# Interface swaps in a minibinder against an SRPBCC family protein

The target was an SRPBCC family protein from Pseudomonadota, and the binder was an 87-residue miniprotein. All structures and binding changes here are computed predictions, not experimental observations.

Target sequence: MTEVIASGIIDADPETVWAGLRDFSGPARWVRNIATSEIEGNQAGDQVSAIRRLVFDNGNELRERLIALSDHDRYFRYAVLPTEKLPISDYNGKVQVIPVVEGNRSLVHWCGNFSVSEAEQDEVCAWVRGIYQRDIEDMQAYFARS

Starting design: PTKEEIELGMAIYLAKMAKVLAKMKEKLKKGENLEKLIKRFLWLVWAFLQDYSEYADEKVKKTLKKYEKEFEKLEKAYKEREAKRNN

The starting design sat on the target mainly through helix 2. Binder Trp43 lay against target Pro87, Glu123, Val124 and Trp127, and binder Trp46 against target Asn60, Leu62, Lys85, Leu86 and Trp127. The binder's Ala47 and Gln50 also met target Trp127, with Gln50 reaching target Ile131, while its Leu49 rested on target Asn58.

Salt bridges flanked this patch: binder Arg40 to target Glu120 and Glu123, binder Asp51 to target Arg134, and binder Lys16, on helix 1, to target Glu123. Each mutant was built on and compared with the best design so far, called the reference.

## 1. Glutamine in place of Trp46, tryptophan in place of Gln50

The predicted interface after these swaps was far less stable. No reliable pose emerged, so the new contacts were unknown. Removing the ring that lay against target Leu62, Leu86 and Trp127 may have hurt, as may adding bulk near target Ile131, but the effects could not be separated.

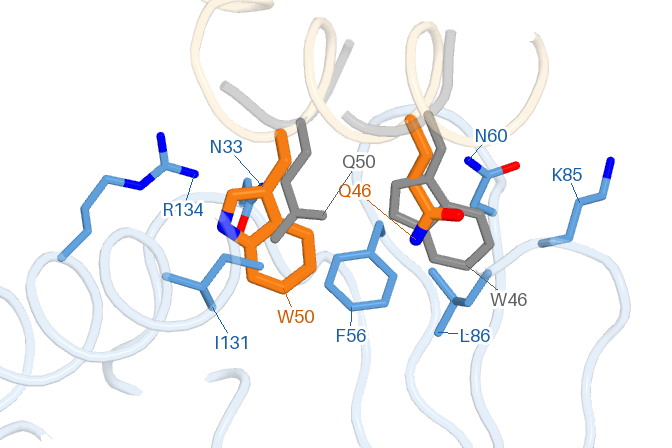
The swaps to Gln46 and Trp50, with old side chains gray, new ones orange, and target residues including Phe56, Asn60, Leu86 and Ile131 blue. Each close-up shows one of several predicted models, with close polar atoms joined by dashes; some don't hold up in repeat predictions, and the text doesn't count them.

## 2. Threonine in place of Trp46

Predicted binding was worse than that of the reference. The binder took a different pose, in which Thr46 only grazed target Ile67 and Ala79. A small polar side chain probably could not replace the broad ring that had seated helix 2.

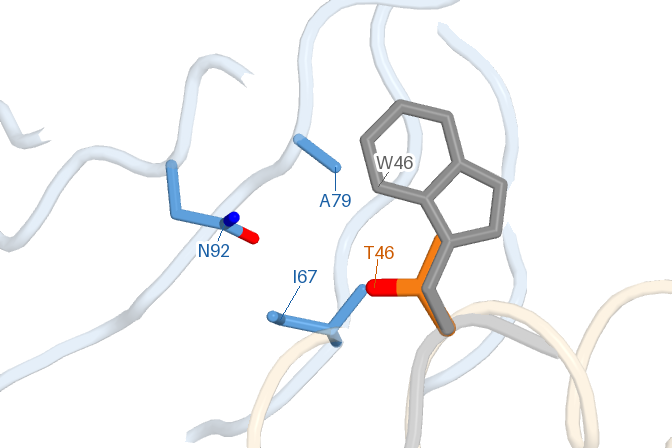
Threonine in place of Trp46, with the old binder laid onto the new pose beside target Ile67, Ala79 and Asn92.

## 3. Valine in place of Arg40, isoleucine in place of Leu44

When these swaps were modeled, the complex was strongly destabilized, and the binder could not be placed with confidence. Valine cannot form arginine's salt bridges to target Glu120 and Glu123. Leu44 had only brushed target Glu123, but either swap could have contributed.

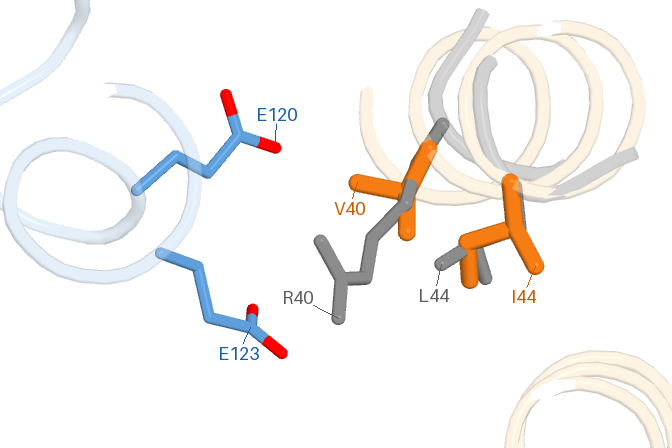
The swaps to Val40 and Ile44, with target Glu120 and Glu123.

## 4. Histidine in place of Asp51

Built into the reference, this swap was predicted to loosen binding. The salt bridge to target Arg134 gave way to packing against target Trp127 and Gly130. What this small, mostly neutral ring gained apparently did not repay the lost contact with Arg134.

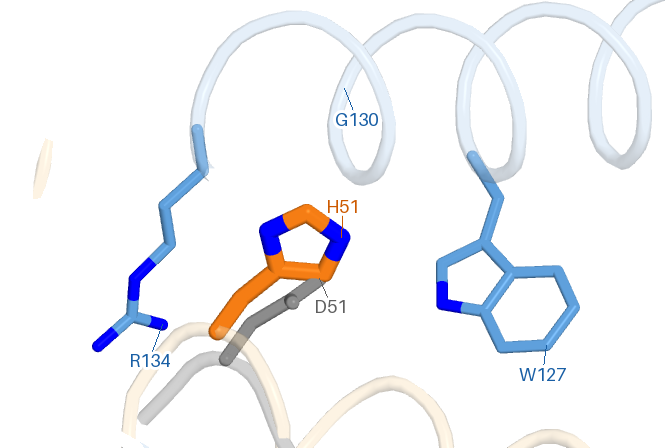
Histidine in place of Asp51, with target Trp127, Gly130 and Arg134.

## 5. Alanine in place of Arg40

The computed interface was much less stable, with no dependable pose. This time Arg40 was changed alone, which suggested that its long, positive side chain helped anchor the binder at target Glu120 and Glu123.

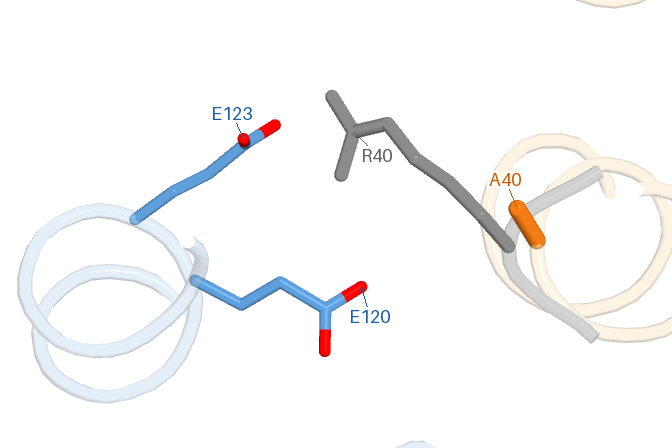
Alanine in place of Arg40, with target Glu120 and Glu123.

## 6. Tyrosine in place of Arg40, lysine in place of Leu42

This mutant was expected to bind less well than the reference. Tyr40 lay against target Glu120 and Glu123 and hydrogen-bonded to the latter, but lacked arginine's charge. Where Leu42 had skimmed target Lys85, Lys42 formed a salt bridge with target Glu84. The new pairing seemingly could not offset those lost.

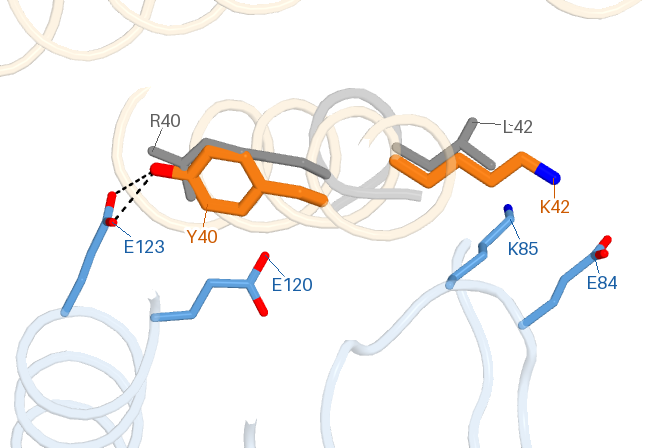
The swaps to Tyr40 and Lys42, with target Glu84, Lys85, Glu120 and Glu123.

## 7. Glycine in place of Ala47

The modeled complex was destabilized. Alanine's methyl group had rested on target Trp127, which glycine hardly reached. Binder Gln50 left target Ile131 and gained a hydrogen bond to target Asn58, while binder Lys39 settled against target Pro87. Poorer packing on Trp127 and glycine's low helix propensity were both plausible causes.

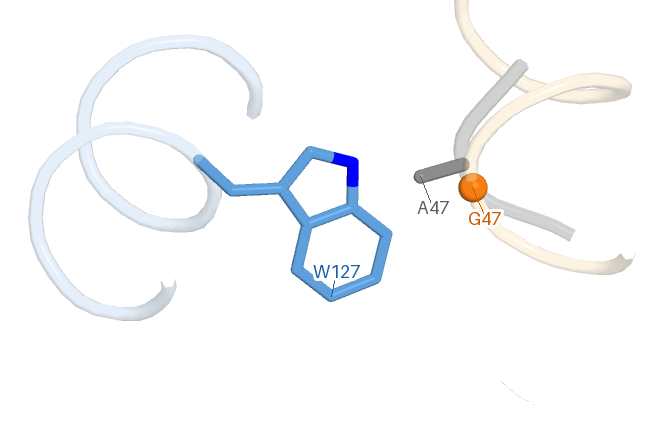
Glycine in place of Ala47, with target Trp127.

## 8. Alanine in place of Tyr13

This helix 1 swap was predicted to tighten binding. Tyr13 had made only glancing contact with target Trp127, and Ala13 made no lasting contact at all, so the contacts did not explain the gain. The mutant became the reference.

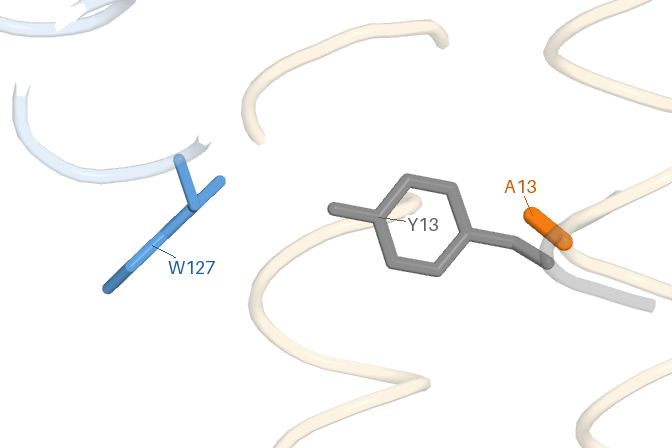
Alanine in place of Tyr13, with target Trp127.

## 9. Tyrosine in place of Lys39

The interface was predicted to be far less stable, and no trustworthy pose was found. Lys39 had only brushed target Glu84 and Leu86. Its charge may have suited the nearby glutamate, or the ring may have fitted badly, but such light contacts left the size of the loss unexplained.

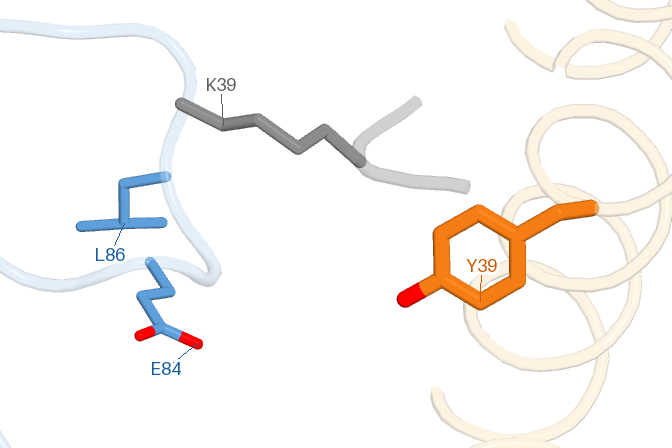
Tyrosine in place of Lys39, with the mutant laid onto the earlier pose beside target Glu84 and Leu86.

## 10. Methionine in place of Leu44

Computed binding was much worse than the reference's. Leu44 had grazed target Glu123, whereas Met44 held no consistent contact. Farther along the helix, binder Gln50 lost a backbone hydrogen bond to target Arg134, hinting that leucine mattered indirectly, through how helix 2 sat.

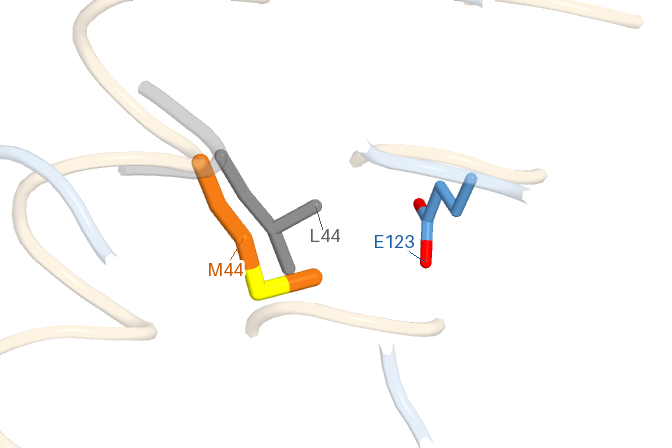
Methionine in place of Leu44, with target Glu123.

## 11. Tyrosine in place of Asp51

When this swap was modeled, the complex was stabilized. In the current reference, Asp51 only skimmed target Trp127 and Arg134, leaving no salt bridge to lose. Tyr51 packed against target Gly130, Ile131 and Arg134, with a backbone hydrogen bond to Arg134. Its longer ring plausibly covered surface that histidine had missed.

Binder Trp46 and Ala47 gained backbone hydrogen bonds to target Asn60 and Trp127, respectively. Binder Trp43 traded packing on target Glu123 for Leu86, and binder Gln50 left target Ile131. Tyr51 was carried forward with Ala13.

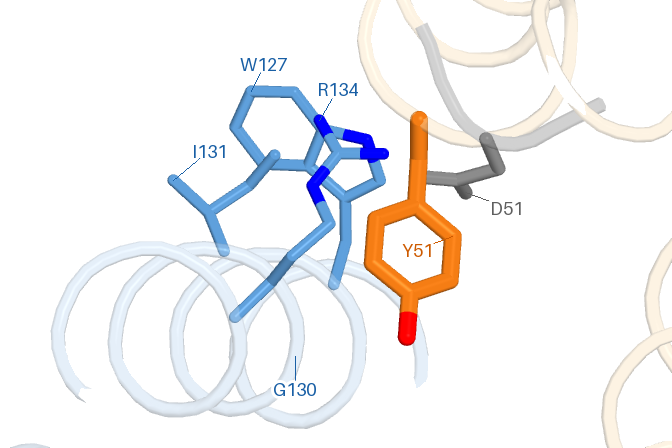
Tyrosine in place of Asp51, with target Trp127, Gly130, Ile131 and Arg134.

## 12. Lysine in place of Arg40

Introduced into the new reference, this swap sharply loosened predicted binding. Lys40 kept the salt bridge to target Glu120 but not the one to Glu123. Charge alone was apparently insufficient: arginine's broad guanidinium group can span neighboring carboxylates more readily than lysine's amine.

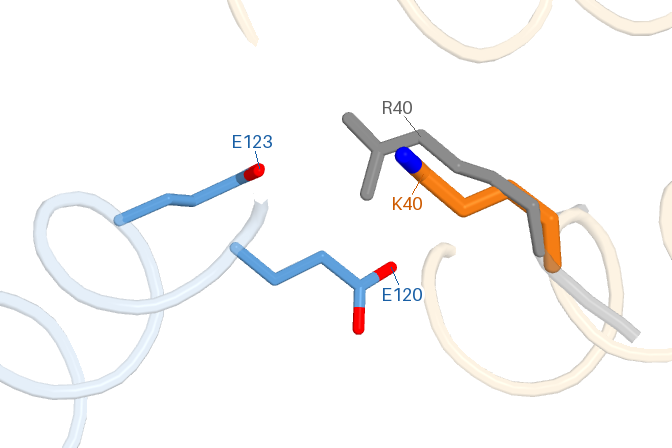
Lysine in place of Arg40, with target Glu120 and Glu123.

## 13. Tyrosine in place of Ala13, phenylalanine in place of Trp46

The modeled interface after these swaps was more stable. The restored Tyr13 lightly touched target Glu123 and Trp127. Phe46 kept tryptophan's packing on target Asn60, Leu62, Lys85, Leu86 and Trp127 and its backbone hydrogen bond to Asn60, giving up the side-chain hydrogen bond there.

An aromatic face thus seemed to matter more than the indole's polar group, although neither swap could be credited alone. This mutant became the reference, carrying Phe46 and Tyr51 with the original Tyr13.

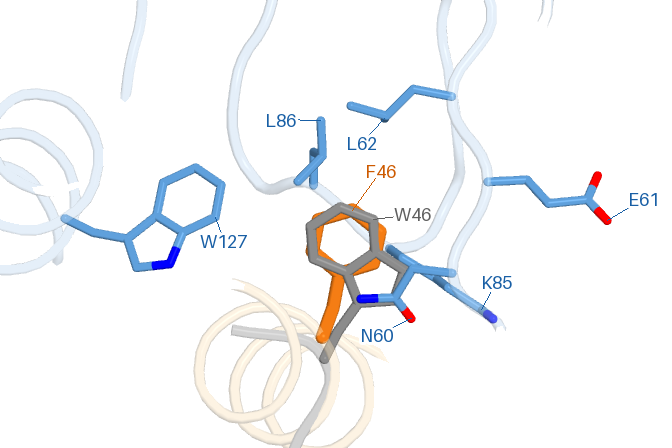
Phenylalanine in place of Trp46, with target Asn60, Leu62, Lys85, Leu86 and Trp127.

## 14. Valine in place of Ala47

Predicted binding fell far below that of the reference. Val47 still lay on target Trp127 but lost the backbone hydrogen bond to it. Hydrogen bonds from binder Trp43 to target Glu123 and from binder Phe46 to target Asn60 also disappeared. The branched side chain probably wedged the surfaces apart where glycine had offered too little.

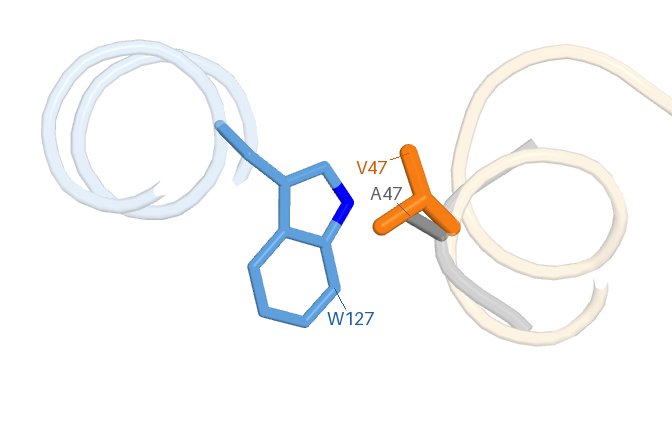
Valine in place of Ala47, with target Trp127.

## 15. Lysine in place of Leu42

The computed stability of the complex was essentially unaffected. Like leucine, Lys42 merely grazed target Lys85, and the salt bridge to target Glu84 seen in mutant 6 did not recur. This pointed to Tyr40 as that mutant's likelier problem, though the backgrounds differed. The reference kept Leu42.

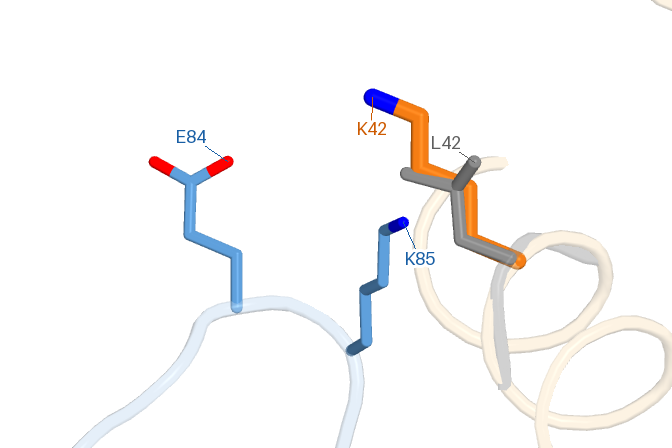
Lysine in place of Leu42, with target Glu84 and Lys85.

## 16. Arginine in place of Lys39

This swap was predicted to preserve binding. Either side chain made only faint contact with target Glu84. A flexible, positive residue seemed acceptable where tyrosine had fared badly, but arginine brought no clear gain and was not kept.

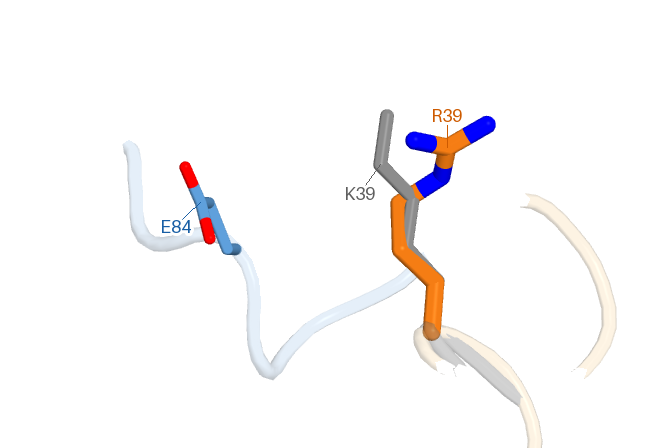
Arginine in place of Lys39, with target Glu84.

## 17. Isoleucine in place of Gln50

The predicted interface was about as stable as before. Ile50 retained the packing on target Phe56 and Trp127 and the backbone hydrogen bonds to target Asn33 and Arg134. Glutamine's hydrogen bonds to target Asn58 and Asn60 were lost, as was binder Phe46's backbone bond to Asn60. Burying a nonpolar side chain may have compensated. Gln50 stayed.

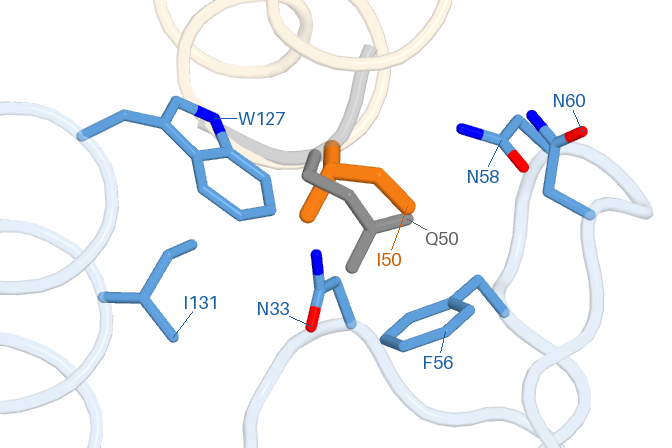
Isoleucine in place of Gln50, with target Asn33, Phe56, Asn58, Asn60 and Trp127.

## 18. Alanine in place of Leu44, phenylalanine in place of Gln50

Modeled binding was far weaker than the reference's. Ala44 lost leucine's light touch on target Glu123. Phe50 added packing on target Ile131 but gave up the hydrogen bonds to target Asn58 and Asn60.

Binder Arg40 lost its salt bridges to target Glu120 and Glu123, and binder Trp43 its hydrogen bond to Glu123. New contacts from binder Pro1, Tyr13 and Lys16 to target Gln133, Glu123 and Glu120, respectively, suggested that the binder had shifted. Either swap could have been responsible.

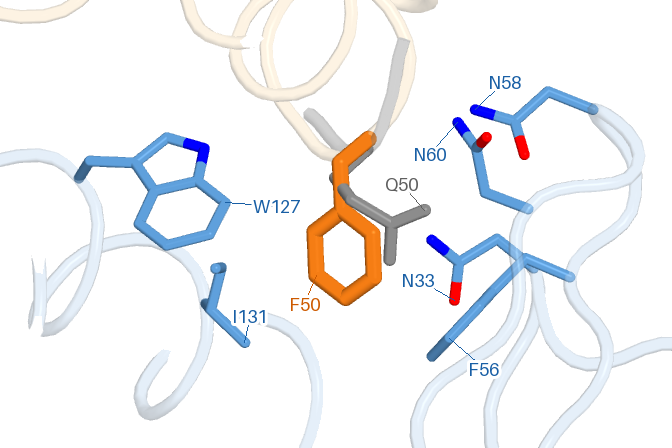
Phenylalanine in place of Gln50, with target Phe56, Asn58, Asn60, Trp127 and Ile131.

## 19. Tyrosine in place of Gln50

When this swap was modeled, the complex was greatly destabilized. Tyr50 reached target Ile131, while binder Tyr51 lost its packing there. Glutamine's hydrogen bonds to target Asn58 and Asn60 vanished, along with binder Phe46's backbone bond to Asn60. Isoleucine had shed those same bonds without evident cost, so crowding by the ring was the likelier cause.

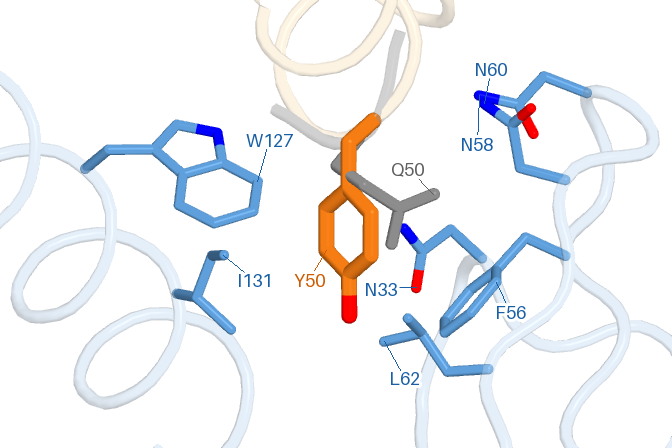
Tyrosine in place of Gln50, with target Phe56, Asn58, Asn60, Trp127 and Ile131.

## The final design

The best design was mutant 13, which differed from the start by phenylalanine in place of Trp46 and tyrosine in place of Asp51. It was predicted to bind far better than the starting design, and its interface was modeled with confidence.

Final sequence: PTKEEIELGMAIYLAKMAKVLAKMKEKLKKGENLEKLIKRFLWLVFAFLQYYSEYADEKVKKTLKKYEKEFEKLEKAYKEREAKRNN

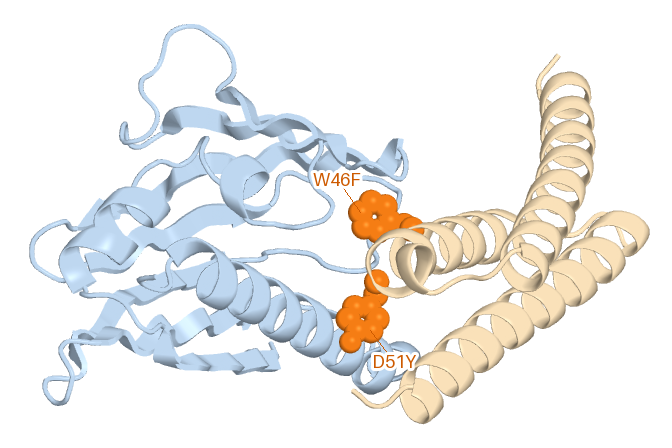
The whole final complex, with the target pale blue, the binder pale orange, and side chains that differ from the start as orange spheres.

## What this target wants from a binder

The predictions favored a helix presenting aromatic side chains around target Trp127. On the binder, that meant Trp43, phenylalanine or tryptophan at 46, and Tyr51 lying across target Gly130, Ile131 and Arg134. Alanine best suited the close approach at binder position 47, while glutamine or isoleucine served at 50.

Around this core, the favored design matched the target's charges, with binder Arg40 spanning target Glu120 and Glu123. Binder Lys16 paired with target Glu123, binder Glu54 with target Arg32 and Arg134, and binder Leu49 rested on target Asn58, though these positions, like Trp43, were never varied.

The predictions argued against replacing binder Arg40, even with lysine, and against threonine at 46, glycine or valine at 47, an aromatic ring at 50 and histidine at 51. Light contact did not make a binder position free to change: 42 tolerated lysine, but 39 fared best with a positive side chain and 44 with leucine.